Designing a minibinder for a cyanobacterial clan AA aspartic protease

How does a small protein grip a surface where oily side chains sit beside charged ones and exposed backbone? Covering the oily groups is generally favorable, but every polar group taken out of water needs a new partner. That is the problem at this site, a patch made mostly of strands and loops on a clan AA aspartic protease from Cyanobacteriota.

The target sequence, which may be one domain of the protein: MMQGYVNKNCEATILVVVRHNAKLKSINAVIDTGFTGFLSLPNDIITELGLPWSYRDRGTLGDGSEVLFDIYDAVAIWDGKSQEIEVNSAETDPLIGMSMLRGYRLQVDTIEGGLVVITDLSHLVVNQPKAV

The starting minibinder, 80 residues long: NIVELNEEELAAFDELVELGESGELRDEYALDSIPFPNSAFLLYIYEWLLFGGPFETSLDMTAEEAKAVIRERIRRRRAQ

Modelled complex:
Amino acid sequence: MMQGYVNKNCEATILVVVRHNAKLKSINAVIDTGFTGFLSLPNDIITELGLPWSYRDRGTLGDGSEVLFDIYDAVAIWDGKSQEIEVNSAETDPLIGMSMLRGYRLQVDTIEGGLVVITDLSHLVVNQPKAV
Amino acid sequence: NIVELNEEELAAFDELVELGESGELRDEYALDSIPFPNSAFLLYIYEWLLFGGPFETSLDMTAEEAKAVIRERIRRRRAQ
């Protein structure tokens, strides 16, 4: 189980630790359920950690325009476990996406200082609706 | 802030993660057995691995202060 907090901008935040080789950074990321990836980071953090480039992908913005974005490899410490993830380069606050949340229940008390609670669902077989 | 670990610190970090994955990290013994640097960063990560949050340590603590906080938190969890 992980805990975070809702900030003064009413954004749900949670900690993740990102690693490459001997370099580590604690990231307080905004949870974005509209983001399907694992983690997005601004390029200065990617460069400082020395994250290796993996591939380039095509994305569609909210206005329908298409952009190319770079994907990097990293190790995340998440829910007490080490896992390999993909990092999207984006010039925004760091974001946690649905790929990182897969298999977890997210609970958010949507008020400043409200609790963010992330709970493993691996023991719950019929807890969620399936894709329609 | 980015932290770059030296060889000894990296070995300590790798051991912390391995103990966390095996479920052995909840033992106060790991706190005494793993050399921690004079910075609170590895101890901040250790608290995160043990408890998942909220933090009682901070990155502005000395290693000695952070160890004391974590020891007390472990003792409270053991049902004082």

All structures and binding outcomes here are predictions from modeled interfaces, not measurements. The binder meets the target with a short strand, two helices and nearby loops. We compare each variant with the baseline, the best design so far, beginning with the starting sequence.

F13→L, in the binder's first helix, is predicted to be neutral. The phenylalanine rests against target R19, L24 and I77, and leucine keeps R19 and L24 while letting go of I77. A smaller hydrophobic side chain apparently suffices, but with no gain, the baseline keeps F13.

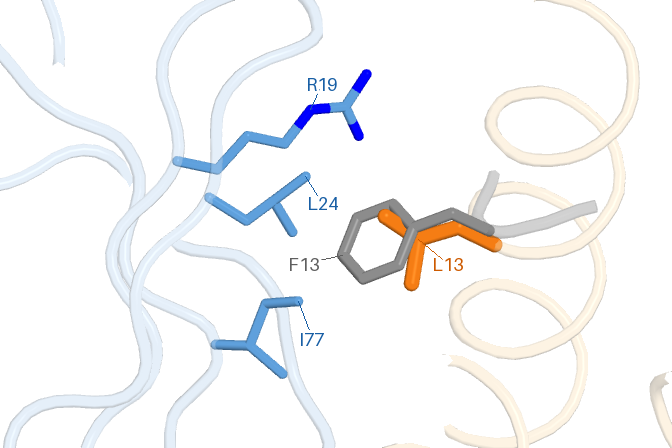
F13→L beside target R19, L24 and I77, with the old side chain in gray, the new one in orange and target residues in blue. Here and below, any dashes link polar atoms that lie close in one sampled model; the text follows the consensus of the predictions, so the two can differ.

L5→Y, on the binder's strand, is predicted to be strongly deleterious. Leucine lies against target L24 while its backbone hydrogen-bonds to that of target A22. The tyrosine variant cannot be placed reliably on the target, so we can only suspect that the ring is too bulky for this spot.

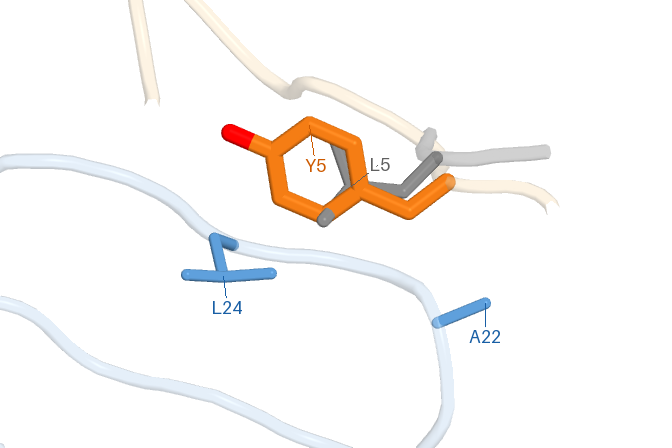
L5→Y, shown with target A22 and L24.

L10→Y, in the first helix, underperforms in silico. Leucine contacts target A22, whereas tyrosine also reaches target N21 and R19 and hydrogen-bonds to the arginine. These contacts do not explain the loss, and they remind us that touching more of the target need not help.

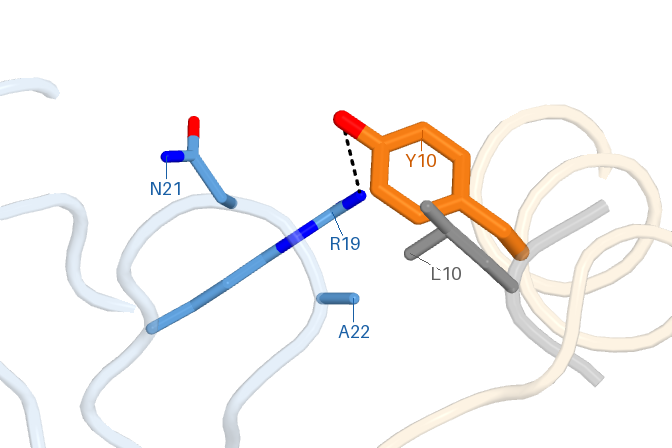
L10→Y near target R19, N21 and A22.

F13→H is predicted to impair binding. Histidine stays against target R19 and I77 and adds a hydrogen bond to R19, but it loses target L24. Since the tolerated leucine keeps L24, hydrophobic cover there seems worth more than the new polar bond.

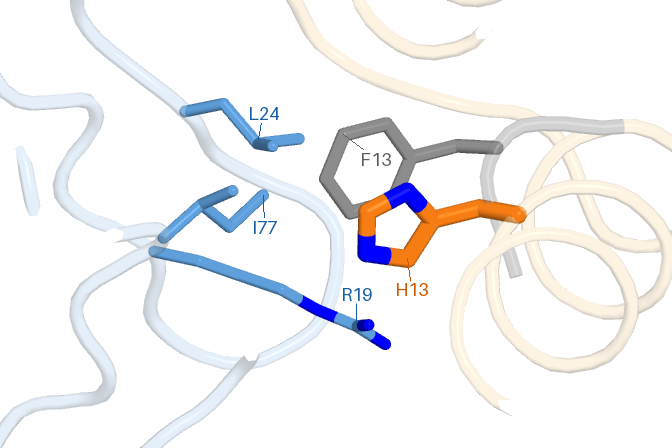
F13→H among target R19, L24 and I77.

With I45→G, in the binder's second helix, we expect a weaker binder. Isoleucine leans on target V17, and the glycine variant has no dependable modeled position. Removing the side chain probably costs that contact, and glycine's flexibility may also loosen the helix.

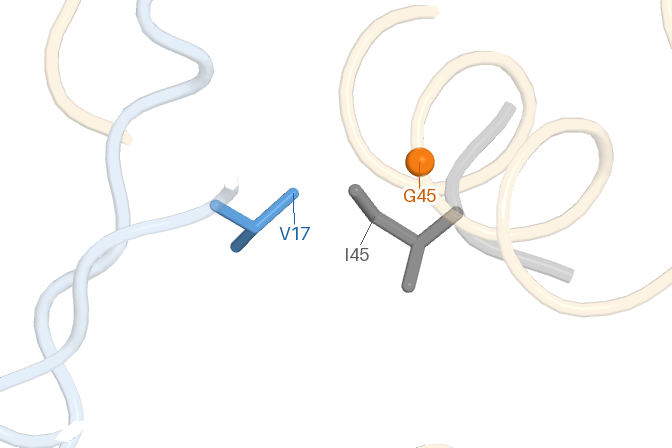
Binder I45→G opposite target V17.

G52→Q, in the loop after that helix, performs about like the baseline in silico. Glycine makes a main-chain hydrogen bond with target Q3, while glutamine only grazes target M1 and M2. The bond appears dispensable, though the mutation is not kept.

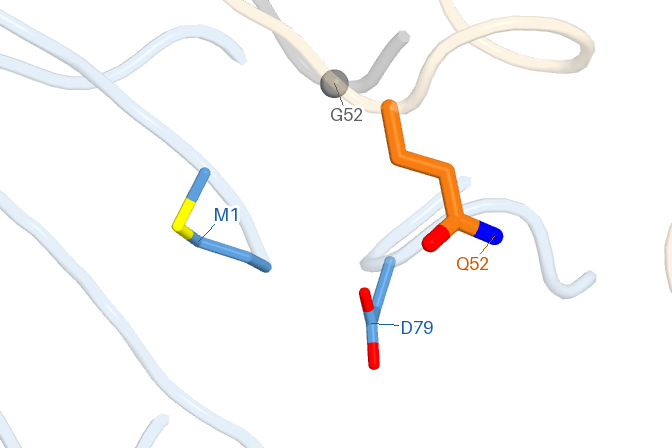
G52→Q with target M1 and D79.

G20→S, in the first helix, is predicted to improve binding greatly. Glycine hardly reaches target G80, but serine hydrogen-bonds to its backbone. A short hydroxyl side chain plausibly suits this close approach to a target loop, and serine may also steady the helix. Although binder I45 loses contact with target V17, this variant becomes the baseline.

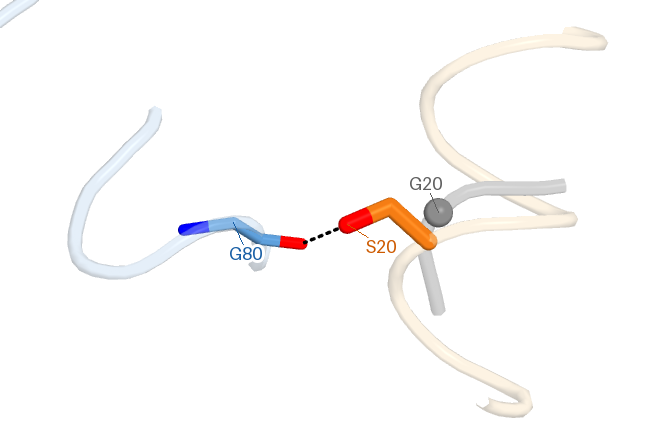
G20→S next to target G80.

The S20→H variant is predicted to bind more weakly than this new baseline. Histidine still lies against target G80, but the hydrogen bond is gone. That suggests the position rewards a well-placed hydroxyl more than added bulk, and serine stays.

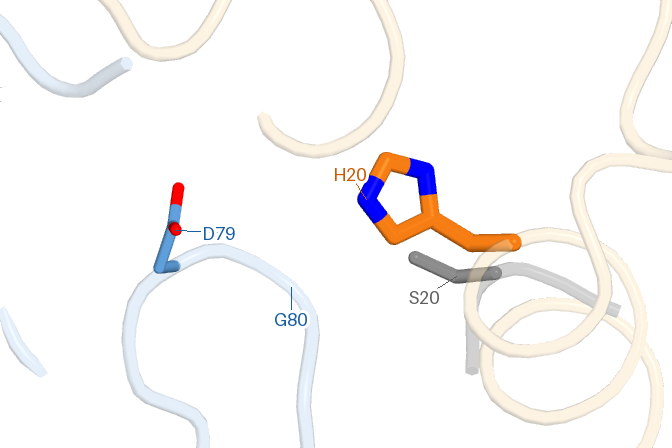
S20→H beside target D79 and G80.

L5→E is predicted to be deleterious. Glutamate preserves both the backbone bond to target A22 and the contact with target L24, though binder I2 parts from target K23. The likely cost is holding a charge against a hydrophobic side chain. Together with the tyrosine result, this points to a nonpolar residue of moderate size.

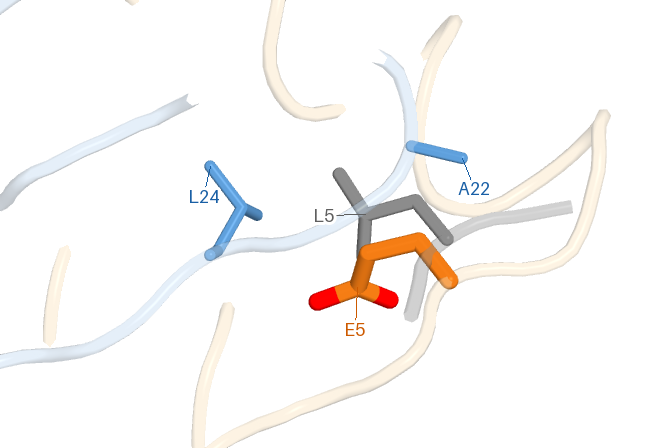
L5→E alongside target A22 and L24.

F55→P, in a binder loop, outperforms the baseline in silico by a wide margin. Phenylalanine sits against target L15, which proline only brushes, but elsewhere binder Y44 now contacts and hydrogen-bonds to target S26. Proline restricts the backbone, so it may shape the loop in a way that seats the second helix better. We carry P55 forward with S20.

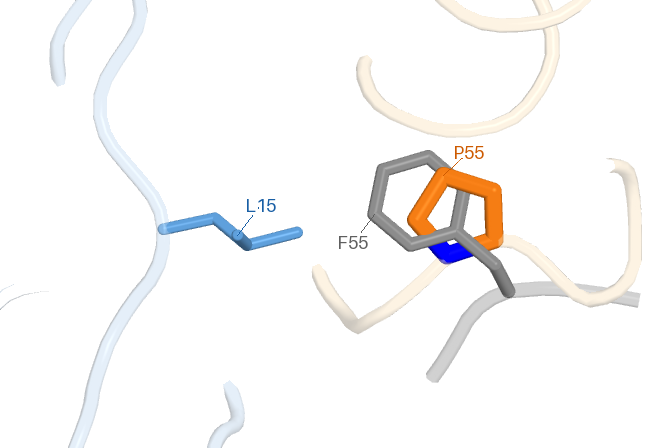
F55→P near target L15.

A30→D, in another loop, is predicted to be beneficial. Neither residue makes lasting contact with the target, yet binder I45 regains target V17 and binder P54 picks up target G4. The effect seems indirect, and the contacts do not reveal its cause. D30 joins the baseline.

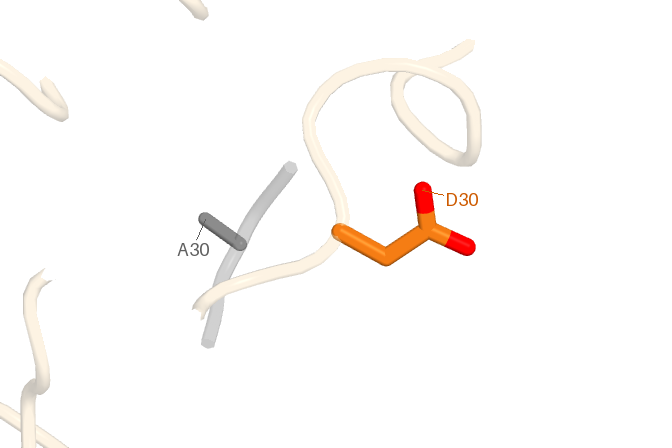
A30→D, with no target residue close enough to be drawn.

I2→E, near the binder's amino terminus, is predicted to be neutral. Isoleucine touches target K23, K25, E48 and L49, while glutamate retains only K23 and E48. Attraction to the lysine may offset repulsion from the similarly charged E48. The baseline keeps isoleucine.

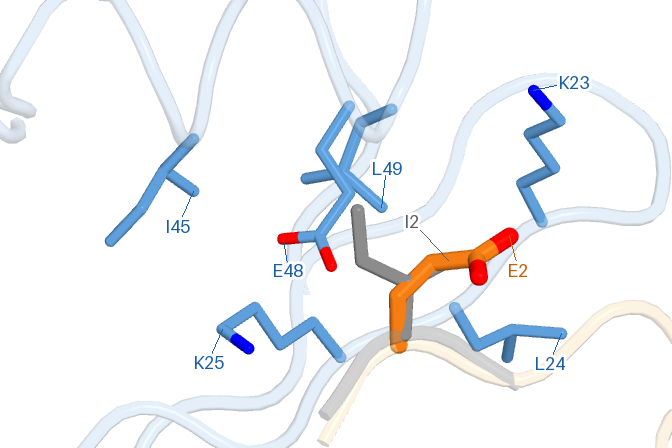
I2→E with target K23, L24, K25, I45, E48 and L49.

E21→M, in the first helix, is expected to give a weaker binder. Glutamate lies along target K81 and hydrogen-bonds to the backbone of target S82. Methionine keeps only the K81 contact, and binder I45 slips off target V17. The carboxylate probably matters, both as a hydrogen-bond acceptor and as a negative charge near a lysine.

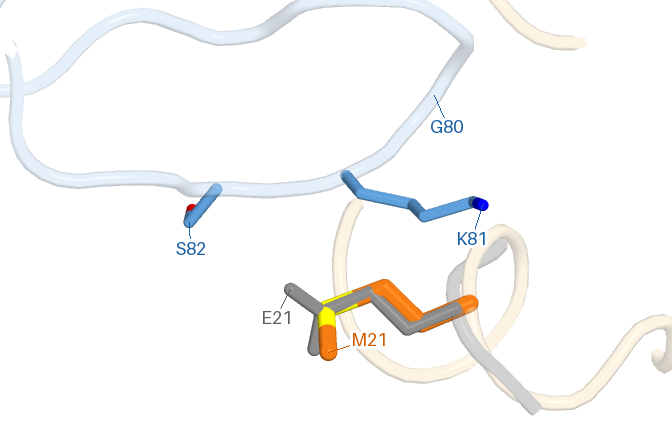
E21→M facing target G80, K81 and S82.

E21→W underperforms in silico as well. Tryptophan touches target K81 without bonding to S82. Binder V17 gains contact with that lysine, but binder S20 loses its bond to target G80, and binder I45 and W48 lose target V17 and V16, respectively. Besides lacking the carboxylate, the large ring seems to disturb the surrounding fit.

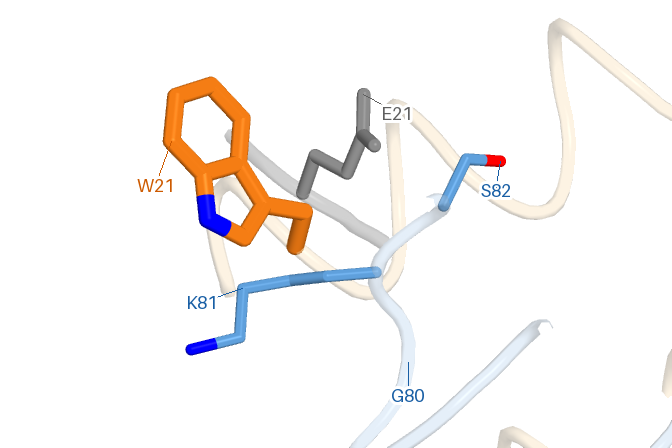
E21→W beside target G80, K81 and S82.

F13→Q is predicted to impair binding severely. In the current baseline, phenylalanine covers target L24 and I77, and with glutamine no trustworthy arrangement of the complex emerges. Leucine is tolerated here while histidine and glutamine are not, so we infer that hydrophobicity matters more than having a ring.

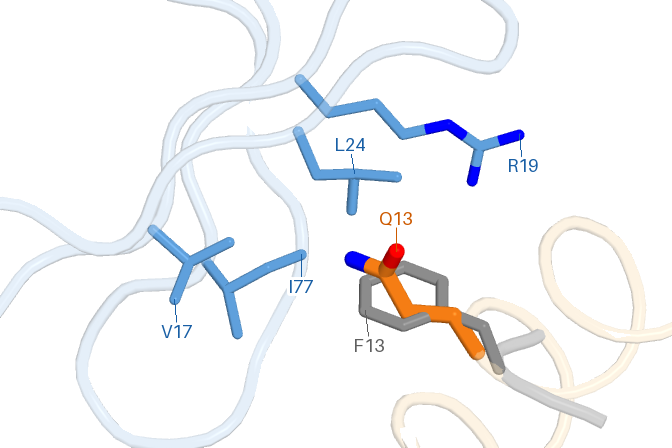
F13→Q, laid onto the earlier design's pose, with target V17, R19, L24 and I77.

W48→Y, in the second helix, leaves predicted binding about the same. Tryptophan spans target L15, V16, V17 and I77. Tyrosine gives up V16 but hydrogen-bonds to the backbones of L15 and I77, while binder P54 loses target G4. The new bonds may balance the lost packing, and W48 stays.

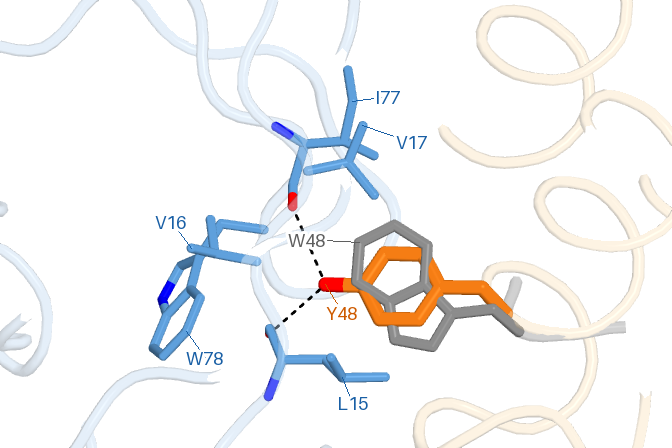
W48→Y among target L15, V16, V17, I77 and W78.

The best design overall carries G20→S, A30→D and F55→P. It is predicted to bind far more tightly than the starting design, and its interface is modeled with confidence.

Its sequence: NIVELNEEELAAFDELVELSESGELRDEYDLDSIPFPNSAFLLYIYEWLLFGGPPETSLDMTAEEAKAVIRERIRRRRAQ

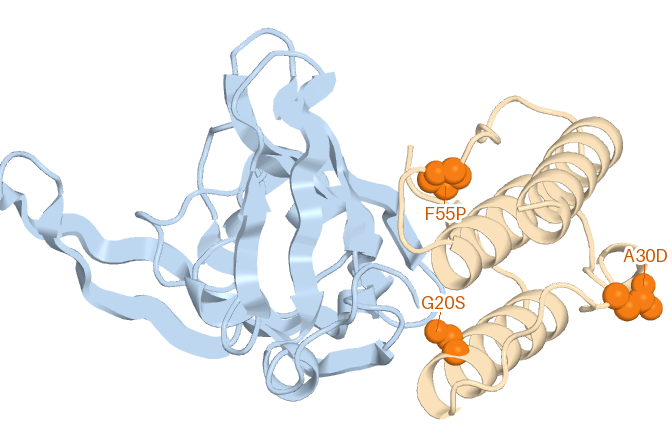
The whole final complex, with the target in pale blue, the binder in pale orange and the side chains that differ from the start as orange spheres.

So what does this target want? The predictions favor a binder strand whose V3 and L5 pair with the backbone of target L24 and A22, next to a hydrophobic core. In that core, binder L5, F13 and F41 gather around target L24, while binder I45 and W48 cover the area around target V17. Binder position 5 does best with leucine, 13 accepts phenylalanine or leucine, 45 prefers isoleucine to glycine, and 48 takes tryptophan or tyrosine.

Around the core, the predictions favor precisely placed polar groups: serine at binder position 20 for the backbone of target G80, and glutamate at 21 for target K81 and S82. Binder D14 forms a salt bridge with target R19 and binder Y44 bonds to target S26, though neither position is varied here. In the binder's loops, proline at 55 and aspartate at 30 seem to help indirectly, while positions 2 and 52 tolerate the changes tried.

The predictions argue against polar residues at binder position 13, charge or a bulky ring at 5, tyrosine at 10 and glycine at 45. They also disfavor trading the hydrogen bonds at 20 and 21 for side chains that merely lie against the target.